# A nanobody against the arsenic resistance operon regulator

The surface this nanobody covers is made of two helices, a short piece of strand and the loops beside them, with exposed phenylalanines set among charged and polar side chains. It belongs to the arsenic resistance operon regulator from Gammaproteobacteria. Every structure and outcome here is computed rather than measured.

Target sequence: MADLTPVMLCKCLADDTRLSAVMLLSRFGEVCVCDLVSALSLPQSTVSRHLAQLRSCGIVQDRRAGQWVHYRLSETMPDWAFAVISQLTGAAAASRGALLKRAANCC

Starting nanobody: QWQLVESGGGLVQAGGSLRLSCTASGFTFLRTNFGWYRQTAGNEREWVAFIDVPGGTEYADSVKGRFTISRDNAKNTVYLQMNSLKPEDTAVYYCAAKSVYRRGDSWGQGTPVTVSS

The predicted pose of the binder on its target:
């Protein structure tokens, strides 16, 4: 597997939807795609495309449960990347209160 | 496997202070968010405070300015410093842990706090 680099991490997180998705996973743990779509309030195709990009970067991983797909932060993510993500999602939460409230209701 | 042990509760007069501790057993402490909750008989647990992995904090309006949550990553311990205590703060206080990898919270057994008038 290719190692995650700082530039790759920055590129993968340079999007409000992807940052918000990662924030939700950091706060609520493993979340099904339907709940992410609901919390993010975006079309499913848009959310799925962004999740695929995050998976390709090695930031998230998926798990199939029957017909449902669940996502969580990658357990193999290096400590430096996790530290950066933790700081970014903490800062992102400050301006995303409504999104977090919706997620708390479905997650 | 996670274990959470709360301590530091007890009886205190109004206006006094207590410091609660929550010691976590587990090697994923640095990938875990923590919260304090409290519960009175016959009611649902009420959220009190939250601390995330980098140390960002959030508080319920009822405790802002009086309570401080903190974490000591070297000791795998989360604290709740409770100042200017009121009889309304009387409850059993619970530490909650949420791993960033798993859905759901892990809970301690709670530590009772009684604030007399």
């Amino acid at each position: 597997m290719a190692d995650l680099t700082p530039v790759m991490l920055c590129k993968c997180l340079a999007d409000d939807t992807r940052l918000s998705a990662v924030m939700l996973l950091s706060r609520f743990g493993e979340v099904c795609v339907c709940d992410l779509v609901s919390a993010l309030s975006l079309p499913q195709s848009t959310v799925s495309r962004h999740l695929a990009q995050l998976r390709s970067c090695g930031i998230v991983q998926d798990r199939r449960a029957g017909q449902w797909v669940h996502y969580r932060l990658s357990e193999t993510m290096p400590d430096w990347a996790f530290a950066v993500i933790s700081q970014l999602t903490g800062a992102a939460a400050a301006s995303r209160g409504a999104l977090l409230k919706r997620a708390a209701n479905c997650c | 496997q996670w274990q959470l042990v709360e301590s530091g509760g007890g009886l205190v007069q109004a206006g006094g202070s207590l410091r609660l501790s929550c010691t976590a057993s587990g090697f994923t402490f640095l990938r875990t968010n923590f919260g304090w909750y409290r519960q009175t008989a016959g009611n649902e647990r009420e959220w009190v405070a939250f601390i995330d992995v980098p140390g960002g904090t959030e508080y319920a309006d009822s405790v802002k300015g009086r309570f401080t949550i903190s974490r000591d990553n070297a000791k795998n311990t989360v604290y709740l410093q409770m100042n200017s205590l009121k009889p309304e703060d009387t409850a059993v206080y619970y530490c909650a842990a949420k791993s960033v990898y798993r859905r759901g919270d892990s809970w301690g057994q709670g530590t009772p706090v009684t604030v007399s008038s």

Residues are numbered sequentially along each chain, with no antibody numbering scheme. At the start, the binder's CDR1 and CDR2 lie along the target helix that carries Asp79 and Phe82, and both also reach the end of the other helix, around Ser26 and Arg27. CDR3 spans from the target's Phe28 to the strand at Leu73. Each step makes one change to the template, the best design so far, and is judged against it.

## The strand and the Phe82 helix

Step 1 is Y101L, in CDR3, where the binder's tyrosine lies against Leu73 and Glu75 of the target. The variant underperforms the template in silico. The leucine cannot be placed with confidence, so its contacts are unknown. Presumably a shorter, branched side chain is a poor substitute for a flat ring with a polar tip.

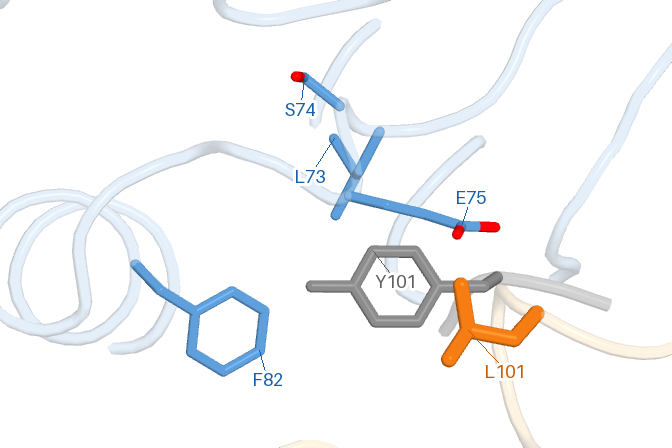
Y101L, overlaid on the template's pose, with the old side chain in gray, the new one in orange and the target's Leu73, Ser74, Glu75 and Phe82 in blue. In every panel, a dashed line is a polar contact in that particular model; the description keeps to bonds found in a majority of the models.

Step 2, R31Y, moves to CDR1. Arg31 forms a salt bridge with the target's Asp79 and rests against Phe82. With tyrosine here the design underperforms in silico, and no reliable pose emerges. A ring could in principle pack against a phenylalanine, but it has no charge to offer the aspartate, which may be the cost.

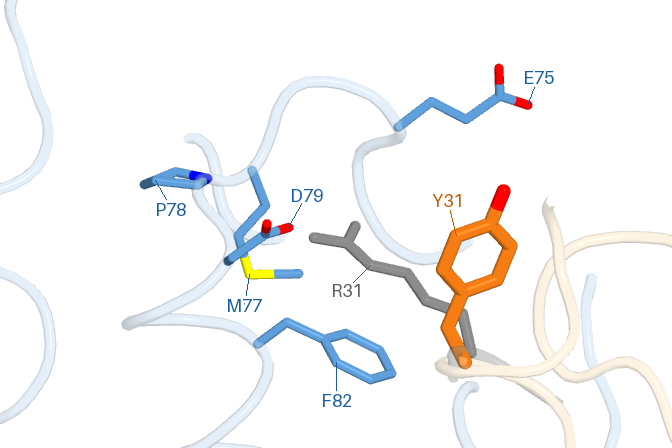
R31Y, overlaid on the template's pose, near the target's Met77, Asp79 and Phe82.

Step 3 replaces the same arginine, with its Asp79 and Phe82 contacts, by an aliphatic residue: R31I. This too underperforms in silico, so Arg31 stays. Where the isoleucine sits is uncertain, but the result suggests that hydrophobic bulk alone cannot replace a long, positively charged side chain.

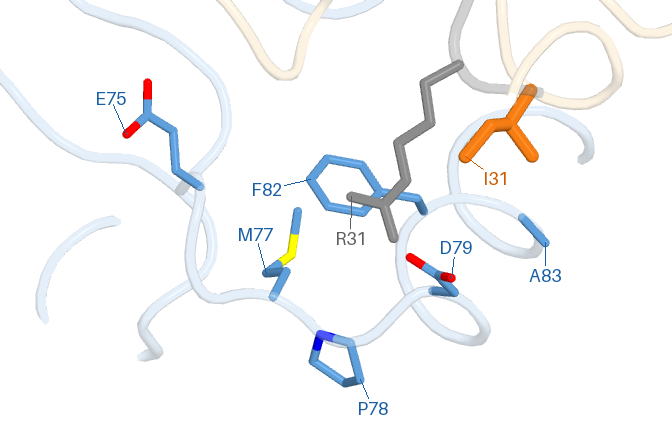
R31I, with the target's Asp79, Phe82 and Ala83 among the residues drawn.

In step 4, D52E lengthens a CDR2 aspartate that only grazes the target's Gly90. The longer version underperforms in silico and is dropped. It gives no dependable geometry, and such a faint original contact explains little. One possibility is that the short aspartate helps shape its own loop, as aspartates near turns often do.

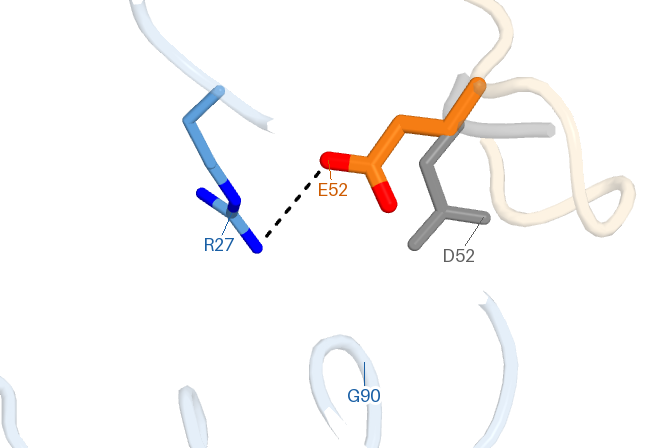
D52E, beside the target's Arg27 and Gly90.

Step 5 is P54G, further along CDR2, where the proline sits against Ser86 and Gln87 of the target helix. Glycine outperforms proline in silico, and this design becomes the template. The backbone of Gly54 now forms a hydrogen bond with Gln87. Proline restricts the main chain and lacks an amide hydrogen, so the likely reading is that glycine lets the loop present its backbone to the helix.

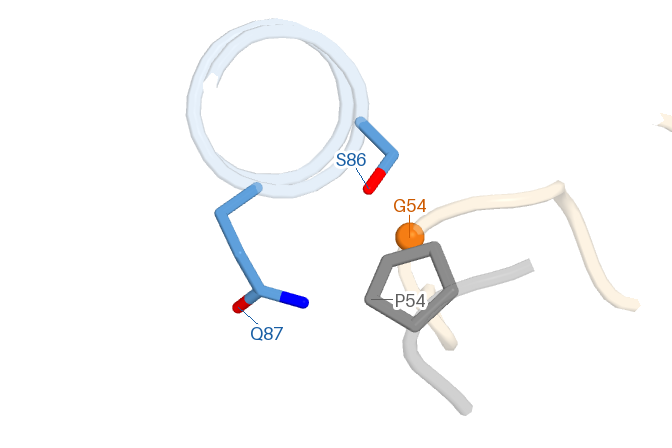
P54G, next to the target's Ser86 and Gln87.

Step 6 is R31S. In this template Arg31 hydrogen-bonds to the backbone of the target's Met77, in addition to pairing with Asp79 and leaning on Phe82. Serine underperforms in silico by a wide margin and is not kept. Its placement is unresolved, but so small and neutral a residue probably cannot do any of these jobs.

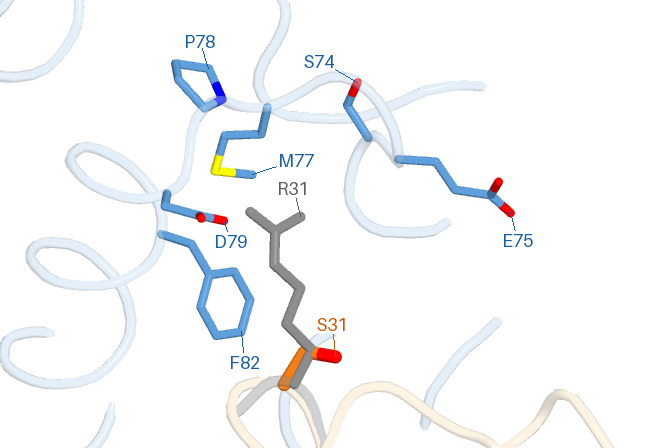
R31S, superposed on the template's pose, with the target's Met77, Asp79 and Phe82.

## The Phe28 patch and the CDR1 loop

Step 7, K98R, swaps one basic residue for another in CDR3, where Lys98 lies against the target's Phe28. The variant outperforms the template in silico and replaces it. Arg98 keeps the contact with Phe28 and adds a hydrogen bond to the backbone of the target's Arg27. Carbonyls at the end of a helix often lack partners, and a flat guanidinium group seems well suited to reach one while staying against an aromatic ring.

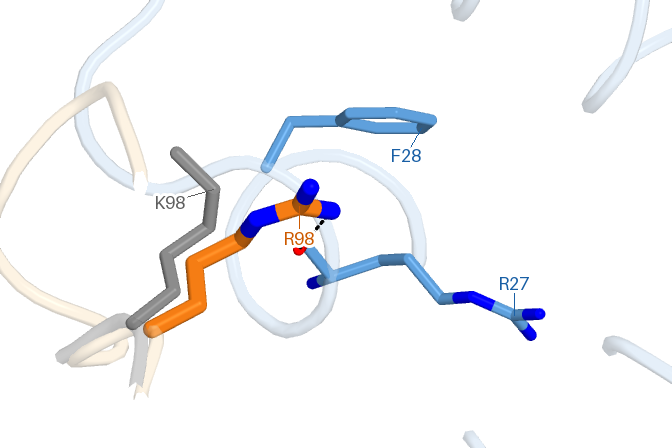
K98R, alongside the target's Arg27 and Phe28.

Step 8 is L30I, at a CDR1 leucine that just brushes the target's Phe82. The two designs are about level in silico, and the template keeps its leucine. Isoleucine makes the same glancing contact, so the target probably sees little difference between the isomers.

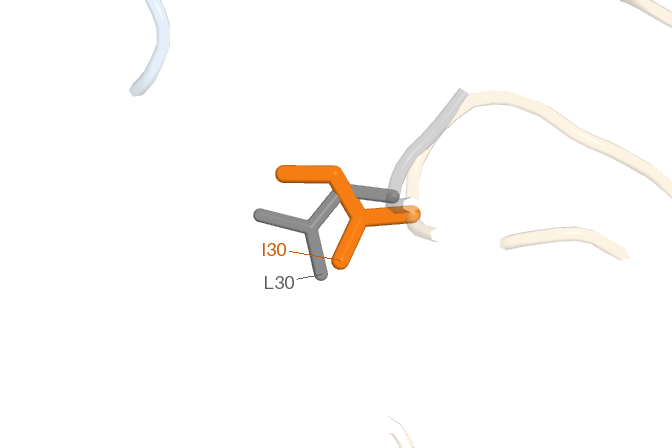
L30I, with no target residue near enough to be drawn.

Step 9, R103A, shortens a CDR3 arginine that forms a salt bridge with the target's Asp35, hydrogen-bonds to the backbone of Cys106 and rests on Cys107. In silico the alanine variant outperforms the template, and it is carried forward. Ala103 only skims the target's Phe28 and Glu30, while the binder's Arg98 gains a hydrogen bond to the Phe28 backbone. The lost contacts would suggest the opposite result. Perhaps removing a bulky, like-charged neighbour lets Arg98 settle better, and that is worth more than the contacts of a flexible side chain at the rim.

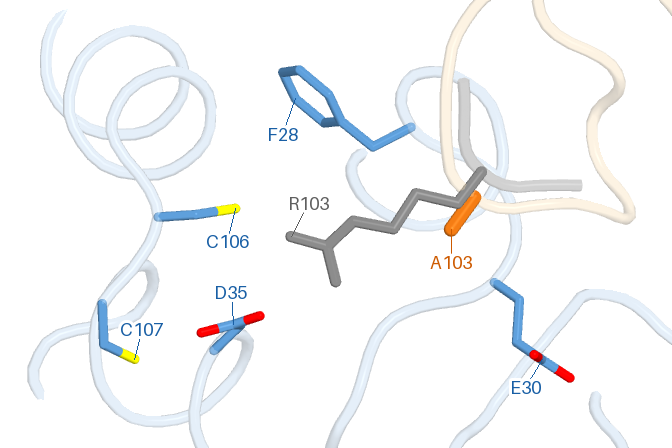
R103A, with the target's Phe28, Glu30, Asp35, Cys106 and Cys107.

Step 10 is T32H, at a CDR1 threonine with no lasting contact to the target. The variant roughly matches the template in silico and is not adopted. His32 makes no steady contact either, but things shift elsewhere. The binder's Arg102 gains a salt bridge with the target's Glu75 while coming close to the like-charged Arg72. The binder also loses the hydrogen bonds from Arg31 to Met77 and from Arg98 to Phe28, along with the packing of Tyr101 against Arg72. These gains and losses may simply cancel.

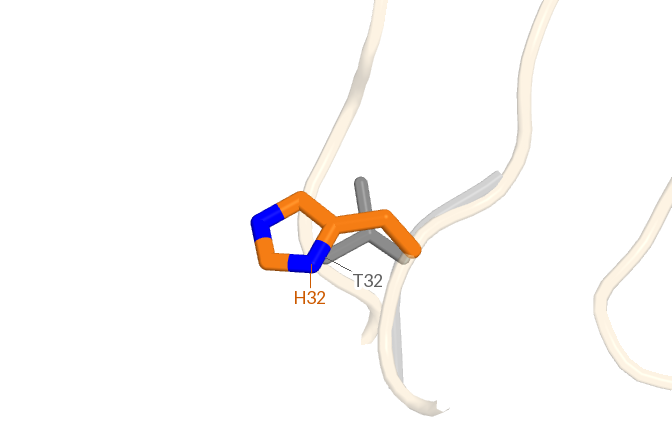
T32H, with no target residue within drawing range.

Step 11, R31M, puts methionine in place of the arginine that engages the target's Met77, Asp79 and Phe82. It underperforms heavily in silico, and its pose is uncertain. Methionine is a fair imitation of arginine's long, flexible stem, so the result points to the charged, hydrogen-bonding head as the part that matters.

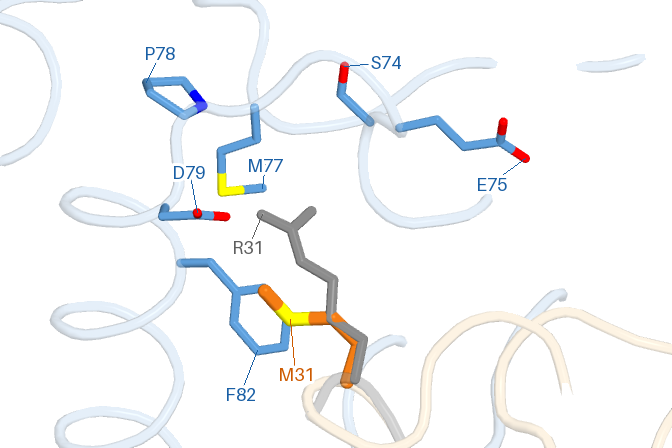
R31M, laid over the template's pose, near the target's Met77, Asp79 and Phe82.

In step 12, R98P replaces the arginine that lies against the target's Phe28 and bonds to its backbone. Proline underperforms severely in silico, leaving the template as it is. There is no trustworthy structure to read, but proline can neither reach as far nor donate a hydrogen bond, and it may also distort the base of CDR3.

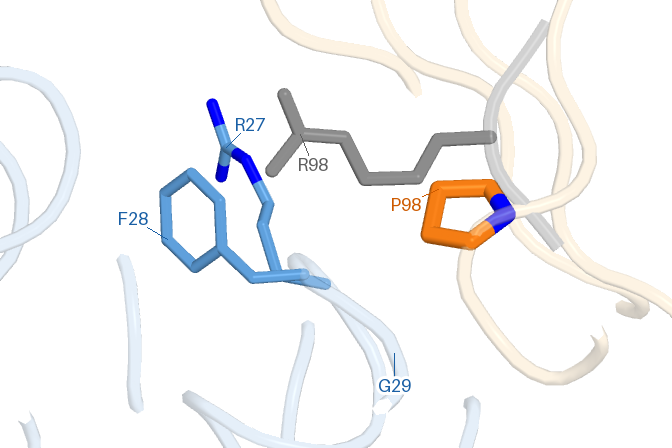
R98P, beside the target's Arg27, Phe28 and Gly29.

Step 13, L30T, returns to the leucine at the fringe of the target's Phe82. Threonine outperforms it in silico and joins the template. Thr30 touches Phe82 just as lightly, while the binder's Arg31 loses its bond to the Met77 backbone and Tyr101 no longer packs against Arg72. The contacts do not account for the gain. Since isoleucine makes little difference here, a smaller, polar residue may just be more comfortable at the edge of the interface.

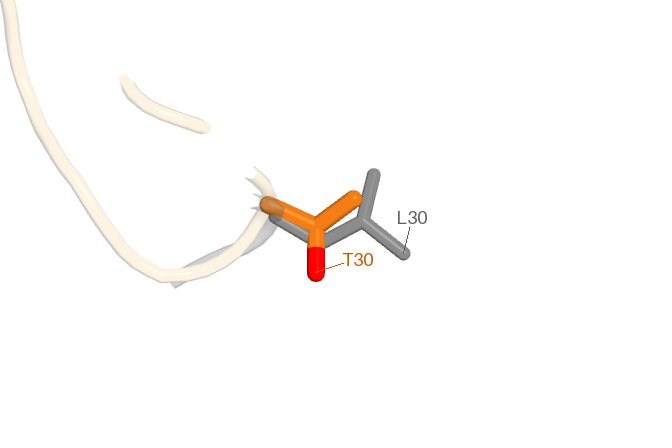
L30T, with no target residue close enough to appear.

## Around Ser26 and Arg27

Step 14 is N33W. The binder's Asn33, in CDR1, hydrogen-bonds to the backbone of the target's Ser26 and Arg27. In silico, tryptophan underperforms by a long way, and it cannot be positioned reliably. A small amide can tuck in close to a main chain, whereas an indole is probably too large for the space and unable to reproduce those bonds.

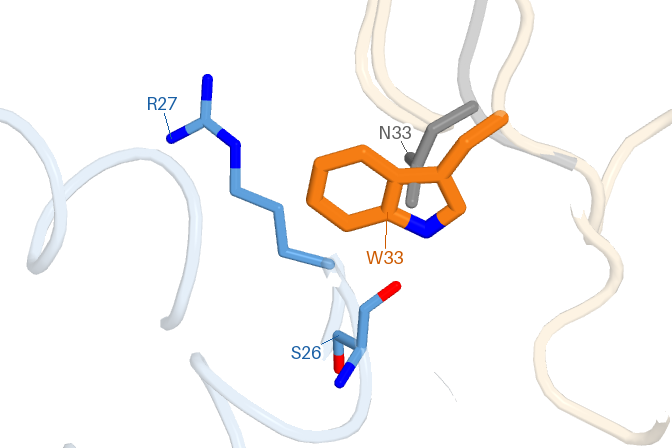
N33W, next to the target's Ser26 and Arg27.

Step 15, F50Q, alters the CDR2 phenylalanine that lies against the target's Arg27. The variant underperforms in silico, so Phe50 remains. Gln50 hardly reaches the arginine. The ring likely gives that side chain a broad face to rest on, and may help hold it for its salt bridge with the binder's Glu58.

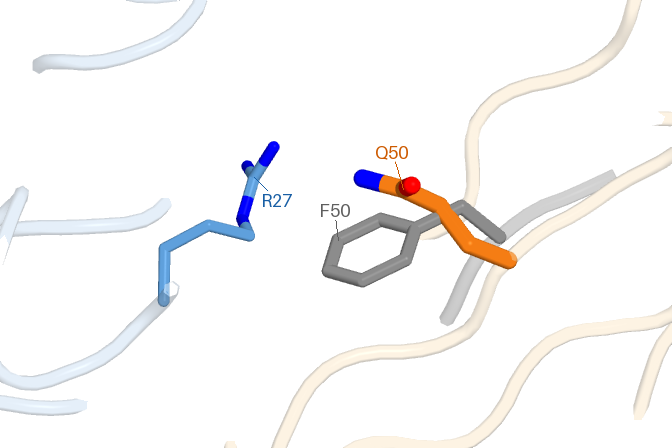
F50Q, with the target's Arg27.

## The strand edge and the exposed phenylalanines

Step 16, Y101F, takes the hydroxyl off Tyr101, which packs against the target's Leu73 and Glu75 and bonds to Arg72 through its own backbone. Phenylalanine underperforms sharply in silico and is set aside. Yet it keeps all of those contacts, and the binder's Arg31 even regains its bond to Met77, so the contacts leave the drop unexplained. Leucine also lacks the hydroxyl, which hints that a polar tip matters beside this charged part of the target.

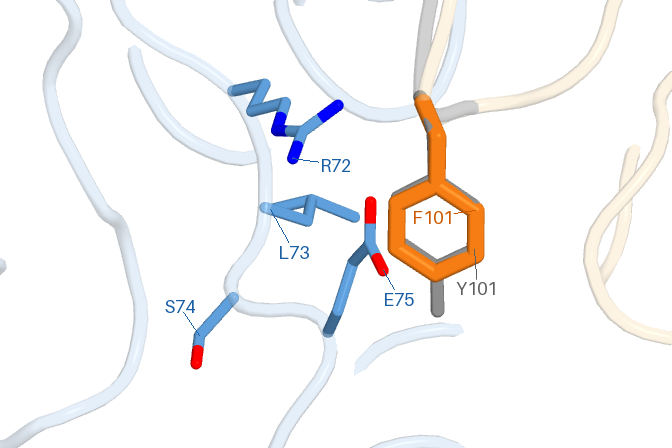
Y101F, against the target's Arg72, Leu73, Ser74 and Glu75.

Step 17 is R31T, at the arginine that in this template pairs with the target's Asp79 and rests on Phe82. The design underperforms greatly in silico, with no well-defined pose. Like the other replacements here, threonine is uncharged, and loss of the salt bridge is the simplest explanation common to them all.

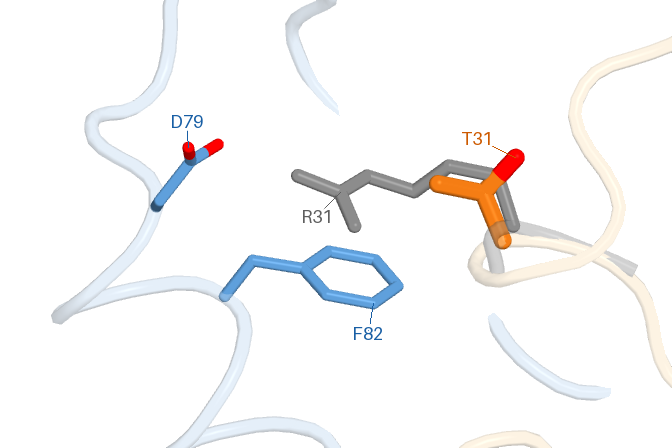
R31T, superposed on the template's pose, with the target's Asp79 and Phe82.

Step 18, R98L, puts leucine where arginine both packs against the target's Phe28 and bonds to its main chain. It underperforms in silico by a large margin, and Arg98 stays. The leucine's position is uncertain. It could plausibly touch a phenylalanine, but like proline it lacks the reach and the positive, hydrogen-bonding tip that lysine and arginine share.

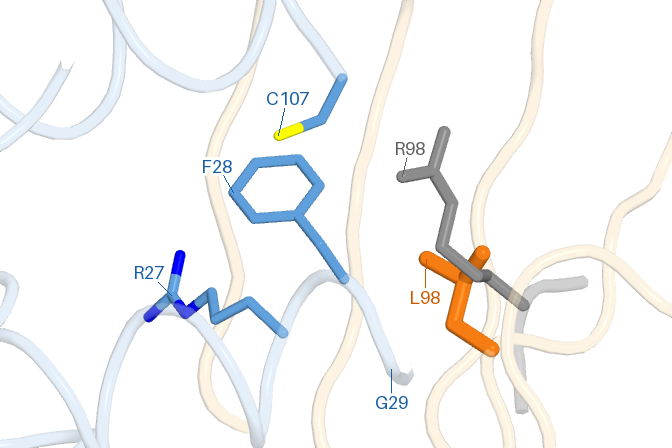
R98L, near the target's Arg27, Phe28, Gly29 and Cys107.

## The whole interface

The best design of the run carries P54G+K98R+R103A+L30T. It far outperforms the starting nanobody in silico, and its interface is predicted with confidence.

Final nanobody: QWQLVESGGGLVQAGGSLRLSCTASGFTFTRTNFGWYRQTAGNEREWVAFIDVGGGTEYADSVKGRFTISRDNAKNTVYLQMNSLKPEDTAVYYCAARSVYRAGDSWGQGTPVTVSS

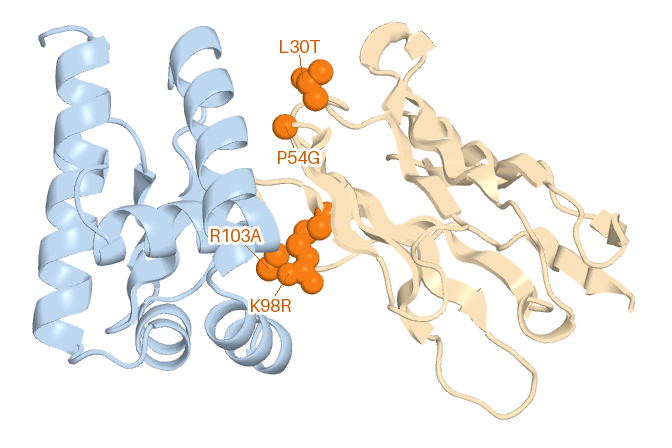
The final complex, with the target in pale blue, the binder in pale orange and the side chains that differ from the start as orange spheres.

The predictions favor a binder that sets an arginine against each of the site's exposed phenylalanines, with a polar partner within reach. The binder's Arg31 lies on Phe82 and pairs with Asp79, and every neutral replacement tried underperforms. Its Arg98 lies on Phe28 and bonds to that residue's backbone, doing better than lysine and far better than leucine or proline.

Around the target's Ser26 and Arg27, the modelled preference is for a small amide at binder position 33 and an aromatic ring at 50. Along the strand, position 101 favors tyrosine, hydroxyl included. The binder's Val53 and Val100 add hydrophobic packing around Phe82, and Glu58 pairs with Arg27, though no step tests these positions.

At the binder's edges the predictions lean toward small residues: glycine at 54, whose backbone meets the target's Gln87, alanine at 103, threonine at 30, and aspartate over glutamate at 52. They argue most strongly against removing the charge at 31 or 98, putting a bulky ring at 33, or giving up the tyrosine at 101.